# Side-chain mutations in a nanobody designed against a GCN5-related N-acetyltransferase

The target was a GCN5-related N-acetyltransferase from the Bacteroidota/Chlorobiota group.

Target sequence: MPARTQQLTGALEIREGLEGLTPGRIMTLYRRAPLLRPVDDPRRVWQMFENSSLVLTAWHDGRLVGIARVLTDGVLYSYLCDLAVEPDVQGLGIGRRLIEAVLERCRGTELVLRDSDISAGFYARLGFERVHNAWMRRA

Starting nanobody, numbered sequentially along the chain: QLQLVESGGGLVQAGGSMRLSCAASGSIIDDNMGWHRQAPGKQRELVAAINSRYTIYDDSVKGRFTISRDNTKNTVYLQMNSLKVEDTAVYYCARWSSLAGDPAYWGQGTQVTVSS

Backbone model:
């Protein structure tokens, strides 16, 4: 099991928007996290980001270490589509800081996400509640 | 308590095939599952991963390895074809969330040795 012994030090910056992103940087992060998306086609990867309402990135000493990608109307509903953090800095709170930044920018909306039950404690600590009235039609 | 049990490893000649299995103690339908490998003296690296919608492969195994799952048996498979000596490693099954601030859950590993 990976150890959670290191503290993140140095400059951590959260940015909004696509500045500094390229398909290659996104694909590298998503493969390493890993976040299962169609990351072998740079055109599709870029389209996902261009069509998203809010993209937040985390940077540590100039290195991209995290991404949150959100669909939101800014009024009622938001959906956290992607959250990815570099493995060598996982467990150091970057994911939490990205979600907190999403919550701030999407204040007043209901923020929905899907993830495994093994992370239920993480989401509960961030104030999320399990819902039982969601439906999905598979693509 | 979540448990992952790998099986199917062993010795194989280069060019040969092998299938690894990973049985989980509970439902995997909403989970990310995958295989990592660790060669002697190297860091553990992702080989392939699968969830309900997507698969992903390391570039070194694309076209040779196929990940699949059987949700009724809570089992993930790795079919390895056209094996090369550099595929020699301990292969670990893993289960994780995509938003992970938490560590992945790991099996104990199964050795795959590819001889020339």
């Amino acid at each position: 099991m990976p150890a959670r012994t290191q503290q993140l030090t140095g400059a951590l910056e959260i940015r909004e928007g696509l500045e500094g992103l390229t398909p290659g940087r996104i694909m590298t992060l998503y493969r390493r996290a890993p976040l299962l998306r169609p990351v072998d086609d740079p055109r599709r990867v870029w389209q996902m980001f261009e069509n998203s309402s809010l993209v937040l990135t985390a940077w540590h000493d100039g290195r991209l270490v995290g991404i949150a990608r959100v669909l939101t109307d800014g009024v009622l509903y938001s959906y956290l589509c992607d959250l990815a953090v570099e493995p060598d800095v996982q467990g150091l709170g970057i994911g939490r800081r990205l979600i907190e930044a999403v919550l701030e920018r999407c204040r007043g909306t209901e923020l929905v996400l899907r993830d495994s039950d093994i992370s239920a404690g993480f989401y509960a600590r961030l104030g999320f509640e399990r819902v039982h009235n969601a439906w999905m039609r598979r693509a | 308590q979540l448990q992952l049990v790998e099986s199917g490893g062993g010795l194989v000649q280069a060019g040969g095939s092998m299938r690894l299995s990973c049985a989980a103690s509970g439902s995997i339908i909403d989970d990310n599952m995958g295989w990592h490998r660790q060669a002697p003296g190297k860091q553990r690296e992702l080989v392939a991963a699968i969830n309900s919608r997507y698969t992903i492969y390391d570039d070194s195994v694309k076209g040779r390895f196929t990940i699949s799952r059987d949700n009724t048996k809570n089992t993930v498979y790795l079919q390895m074809n056209s094996l090369k000596v550099e595929d020699t490693a301990v292969y670990y099954c893993a289960r994780w969330s995509s938003l992970a601030g938490d560590p992945a859950y790991w099996g104990q590993g199964t050795q795959v040795t590819v001889s020339s």

All structures were computed, and every effect on binding is a prediction drawn from them rather than a measurement.

## 1. Candidate L99F

L99F, when placed in the starting design, shifted predicted binding unfavorably. In CDR3, L99 had rested against target D82, L83, L113 and D115, with a backbone hydrogen bond to D115. The phenylalanine variant could not be positioned reliably, so its contacts were unknown, though a rigid ring may fit this site less well than leucine. The starting design remained the running best.

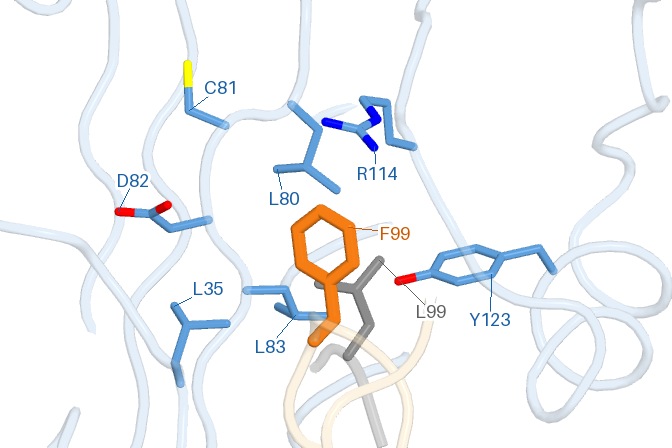
L99F near target L35, D82, L83 and Y123, with the old side chain in gray, the new one in orange and target residues in blue. These views use one predicted model apiece and draw its polar contacts as dashes; some don't hold up in repeat predictions, and the text doesn't count them.

## 2. Candidate S98L

S98L was predicted to be strongly affinity-enhancing. The CDR3 serine had made a backbone hydrogen bond to target D115. Leucine kept it, added another to target S116 and packed against D115. Elsewhere, binder D30 gained a backbone hydrogen bond to target S116 and binder K62 a salt bridge with target D40, while binder L46 lost contact with target P34.

Since the hydrogen bonds at position 98 involved the backbone, the larger nonpolar side chain probably helped by seating CDR3 against this target loop. S98L was carried forward.

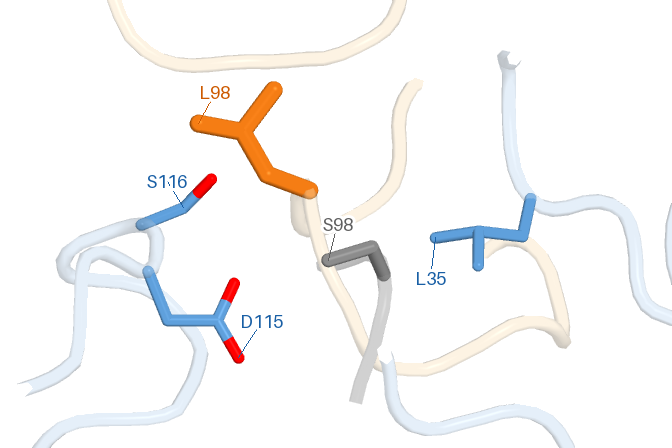
S98L beside target L35, D115 and S116.

## 3. Candidate A49F

The A49F mutation seemed to hurt modeled binding badly. A49, in CDR2, had lain against target loop residue L36, and with phenylalanine no dependable arrangement of the complex emerged. Where a methyl group already reached the target, there was plausibly no room for an aromatic ring. Alanine was retained.

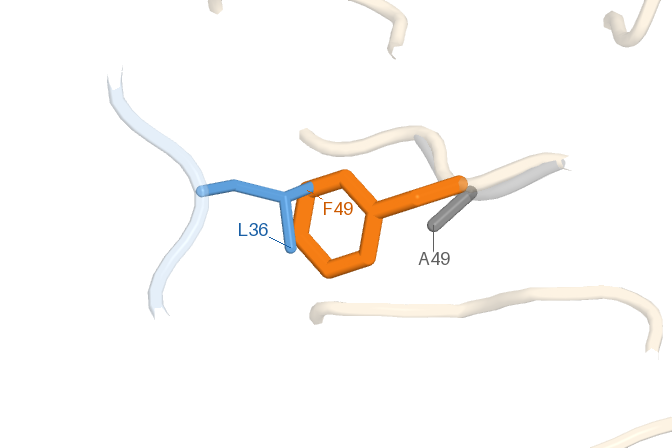
A49F beside target L36, with the variant laid onto the earlier design's pose.

## 4. Candidate S52D

Predicted binding with S52D improved. The CDR2 serine had only grazed target R138 in the running best. Aspartate formed salt bridges with target R114 and R138, along with packing and a backbone hydrogen bond to R138. Contact with target I118 passed from binder S97 to binder D31. A carboxylate complements the positive charge of these arginines, which likely explained the gain. S52D joined S98L in the running best.

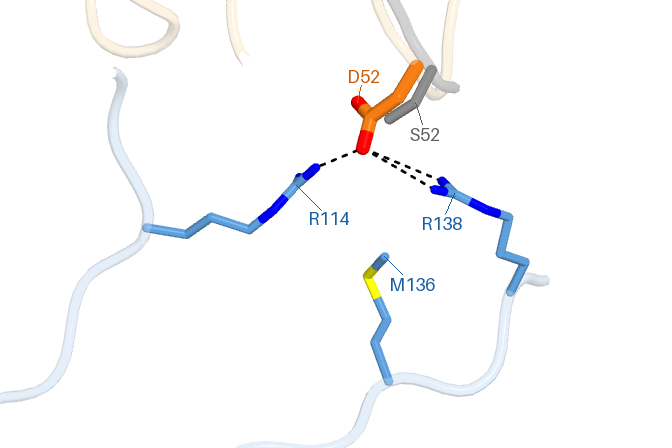
S52D with target R114, M136 and R138.

## 5. Candidate P103K

P103K, when placed in the running best, caused a large unfavorable shift in computed binding. The CDR3 proline had sat against target loop residues Q90 and G91, whereas lysine merely brushed Q90. Binder A100 lost its backbone hydrogen bond to target Q90, and binder D52 its packing with target R138. New contacts from binder Y57 and S97 did not compensate. Proline restricts the backbone and may have held CDR3 in a shape suited to this loop. The mutation was dropped.

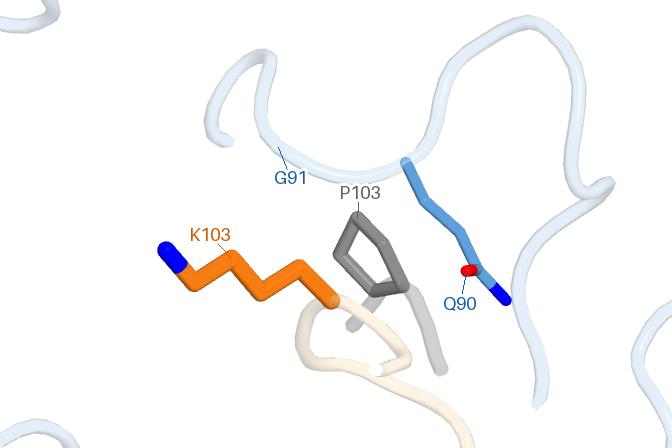
P103K next to target Q90 and G91.

## 6. Candidate L99E

L99E was strongly affinity-reducing in the prediction. Leucine had contacted target D82, L83 and D115, but the glutamate variant's placement was too uncertain to assign contacts. A negative charge between those aspartates would be expected to repel them and be costly to bury. Together with L99F, this suggested a site selective for both shape and nonpolar character. L99 stayed.

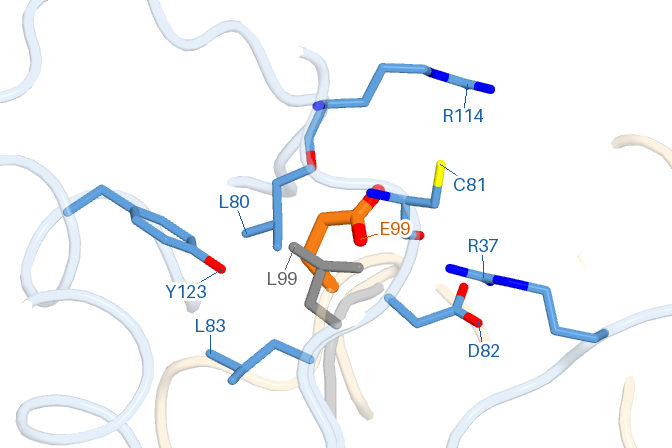
L99E among target R37, D82, L83, R114 and Y123.

## 7. Candidate N32I

The N32I mutation appeared to hurt predicted binding severely. In CDR1, N32 had touched target L36, and isoleucine reached target P34 as well. However, binder W96 lost its hydrogen bond to the P34 backbone, and binder D31 and D52 lost packing with target I118 and R138, respectively. Binder Y57 and Y105 gained contacts. The branched side chain may have disturbed its neighbors at a cost greater than the value of its added hydrophobic contact. Asparagine was kept.

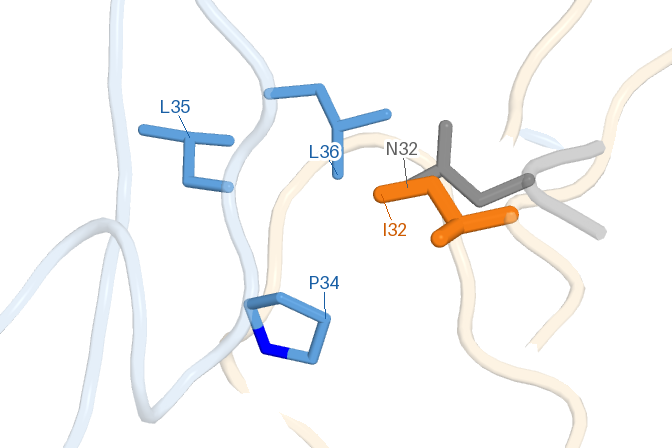
N32I alongside target P34, L35 and L36.

## 8. Candidate D52Q

Modeled binding with D52Q worsened. Glutamine still lay against target R138 and hydrogen-bonded to it, but aspartate's salt bridges to target R114 and R138 were gone. With neutral serine and glutamine both ranking below aspartate, negative charge seemed to matter more here than hydrogen bonding alone. D52 remained in the running best.

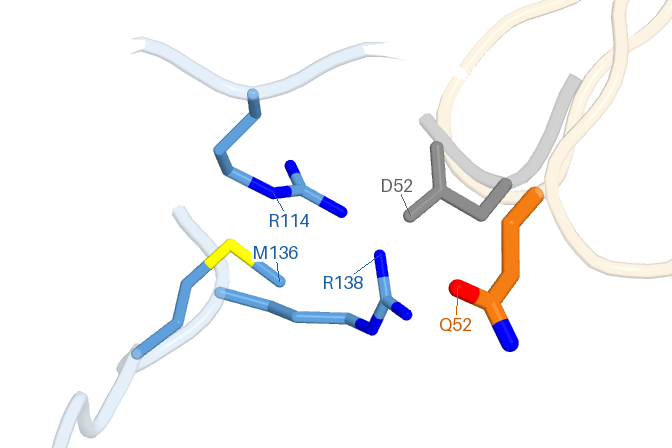
D52Q with target R114, M136 and R138.

## 9. Candidate Y54F

Y54F, when placed in the running best, left predicted binding about where it was. The CDR2 tyrosine had covered target L36 and P38, and phenylalanine touched both as well as R37. Elsewhere, binder D30 gained a salt bridge with target R114, while binder D31 and W96 lost some packing. The ring apparently supplied what this target loop needed, with little contribution from the hydroxyl. The mutation was not adopted.

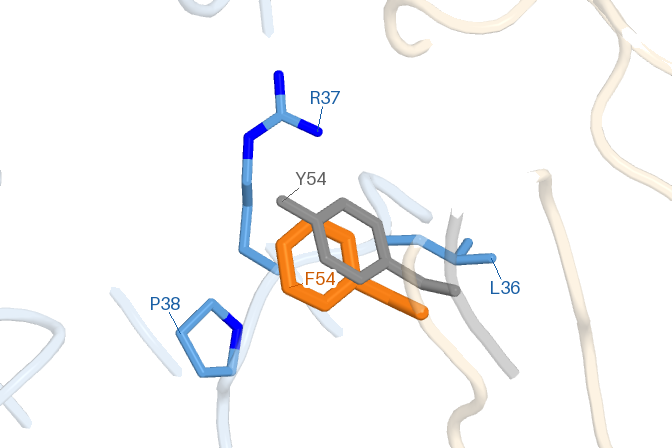
Y54F against target L36, R37 and P38.

## 10. Candidate L98K

L98K was computed to be strongly affinity-reducing. In the running best, L98 had packed against target R114 and D115, with backbone hydrogen bonds to D115 and S116. Lysine preserved only the D115 interactions and brought a positive charge near R114. Binder D30 also lost its bond to target S116, and binder A100 its contact with target L35. Repulsion from the arginine was a likely cause, and leucine was retained.

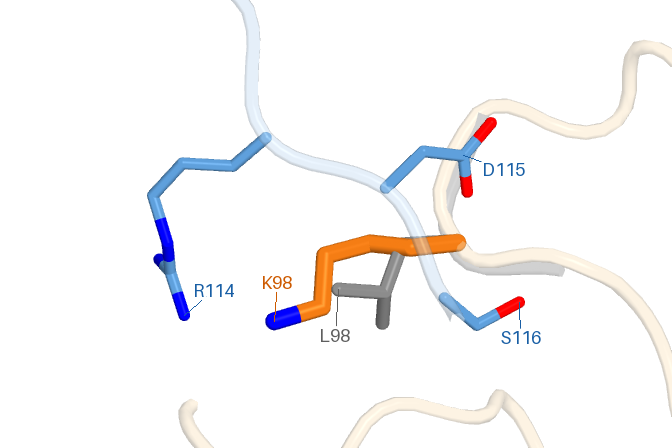
L98K beside target R114, D115 and S116.

## 11. Candidate L98R

The L98R mutation seemed to hurt computed binding greatly. Arginine reproduced leucine's packing with target R114 and D115 and its backbone hydrogen bonds to D115 and S116, but set a like charge beside R114. A large loss despite these preserved contacts strengthened the inference that positive charge was the fault shared with lysine. The running best kept L98.

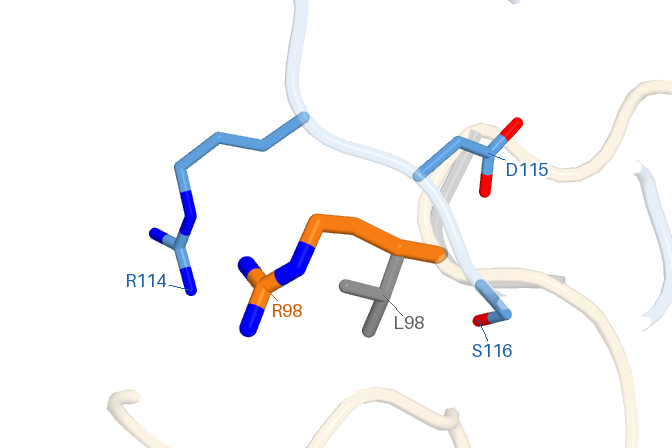
L98R beside target R114, D115 and S116.

## 12. Candidate G101F

Predicted binding with G101F improved. The CDR3 glycine had made only glancing contact with target L83, V85, Q90 and G91. Phenylalanine nestled against target strand residues L83 and V85 and helix residues G95, F122 and Y123. The ring appeared to fill a largely hydrophobic pocket that glycine had left vacant. This evidently outweighed losing binder W96's contact with target L36 and binder A100's backbone hydrogen bond to target Q90. G101F was carried forward.

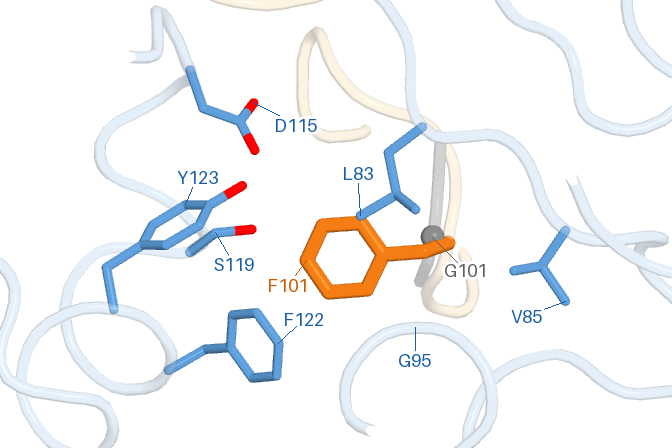
G101F among target L83, V85, G95, F122 and Y123.

## 13. Candidate P103L

P103L, when introduced into the running best, shifted modeled binding unfavorably. Leucine gave up proline's contacts with target Q90 and G91 and lay against target I118 and S119 instead. A charged and a nonpolar replacement had now both loosened contact with the same loop, pointing to a preference for proline's compact ring or constrained backbone. P103 was kept.

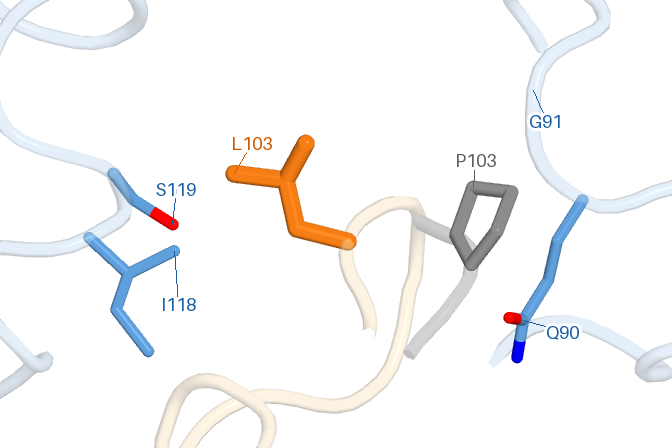
P103L with target Q90, G91, I118 and S119.

## 14. Candidate F101L

F101L was predicted to be affinity-reducing. Leucine maintained contact with target L83 and F122 and made a main-chain hydrogen bond with target G91, but no longer reached V85, G95 or Y123. Binder P103 also lost its packing with G91. Hydrophobicity alone seemed insufficient, as the broader aromatic ring spanned more of the pocket. F101 stayed.

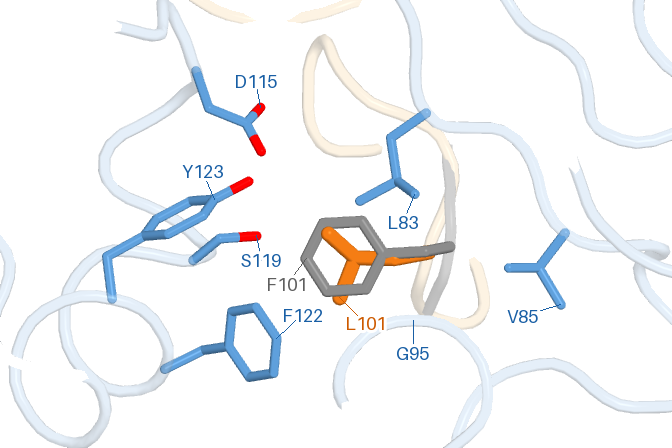
F101L among target L83, V85, G95, F122 and Y123.

## 15. Candidate D30Q

The D30Q mutation seemed to do essentially nothing to predicted binding. Either residue at this CDR1 position made a backbone hydrogen bond to target S116, which may explain why the side chain mattered little. Contacts gained between binder D52 and target R138, and between binder S97 and target I118, brought no clear benefit. The running best was unchanged.

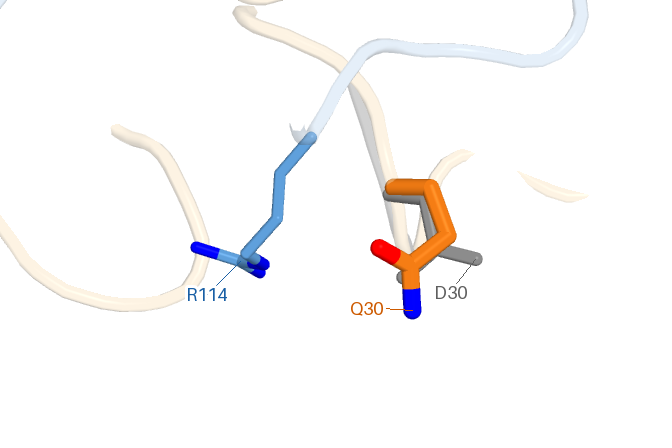
D30Q near target R114.

## 16. Candidate R95N

Computed binding with R95N held about level. In CDR3, R95 had leaned on target I118. The shorter asparagine scarcely reached it, and binder L2 lost its contact with I118 too. Contacts with this target residue had come and gone in candidates of every outcome, suggesting that they contributed little. R95 was retained.

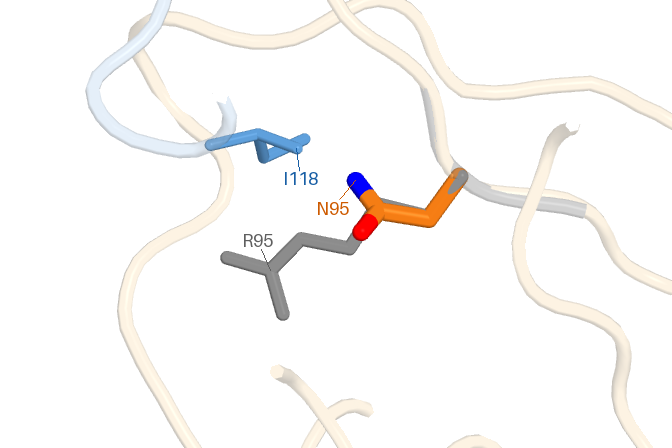
R95N next to target I118.

## The final design and the target's preferences

The best design overall carried S98L, S52D and G101F. It ranked far above the starting nanobody in predicted binding, and its interface was modeled with confidence.

Final sequence: QLQLVESGGGLVQAGGSMRLSCAASGSIIDDNMGWHRQAPGKQRELVAAINDRYTIYDDSVKGRFTISRDNTKNTVYLQMNSLKVEDTAVYYCARWSLLAFDPAYWGQGTQVTVSS

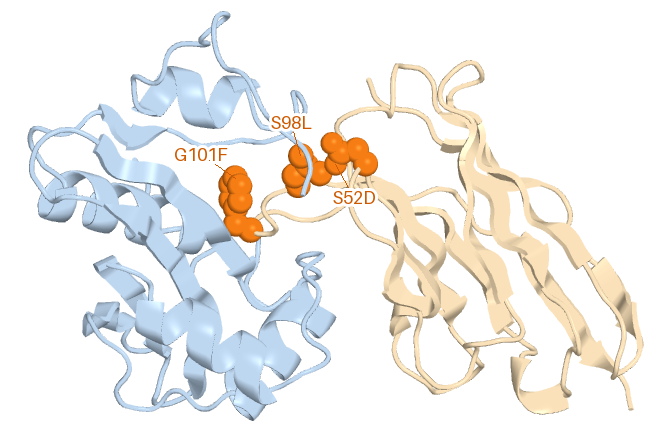
The whole final complex, with the target in pale blue, the binder in pale orange and the side chains introduced by S52D, S98L and G101F as orange spheres.

The predictions favored a nonpolar CDR3 stretch secured by backbone hydrogen bonds. Leucines at binder positions 98 and 99 engaged the target loop around D115, A100 paired its backbone with target L83 and V85, and an aromatic ring at 101 reached the pocket lined by target F122 and Y123. Proline was preferred at 103, against target Q90 and G91.

In CDR2, the models favored an acidic residue at 52 facing target R114 and R138, a small one at 49 beside target L36, and either tyrosine or phenylalanine at 54. In CDR1, asparagine was preferred to isoleucine at 32, perhaps because it preserved binder W96's hydrogen bond to target P34. Binder positions 30 and 95 tolerated the mutations tried.

The predictions disfavored positive charge at binder position 98, an acidic or aromatic residue at 99, bulk at 49, a neutral residue at 52, a smaller side chain at 101 and replacement of the proline at 103.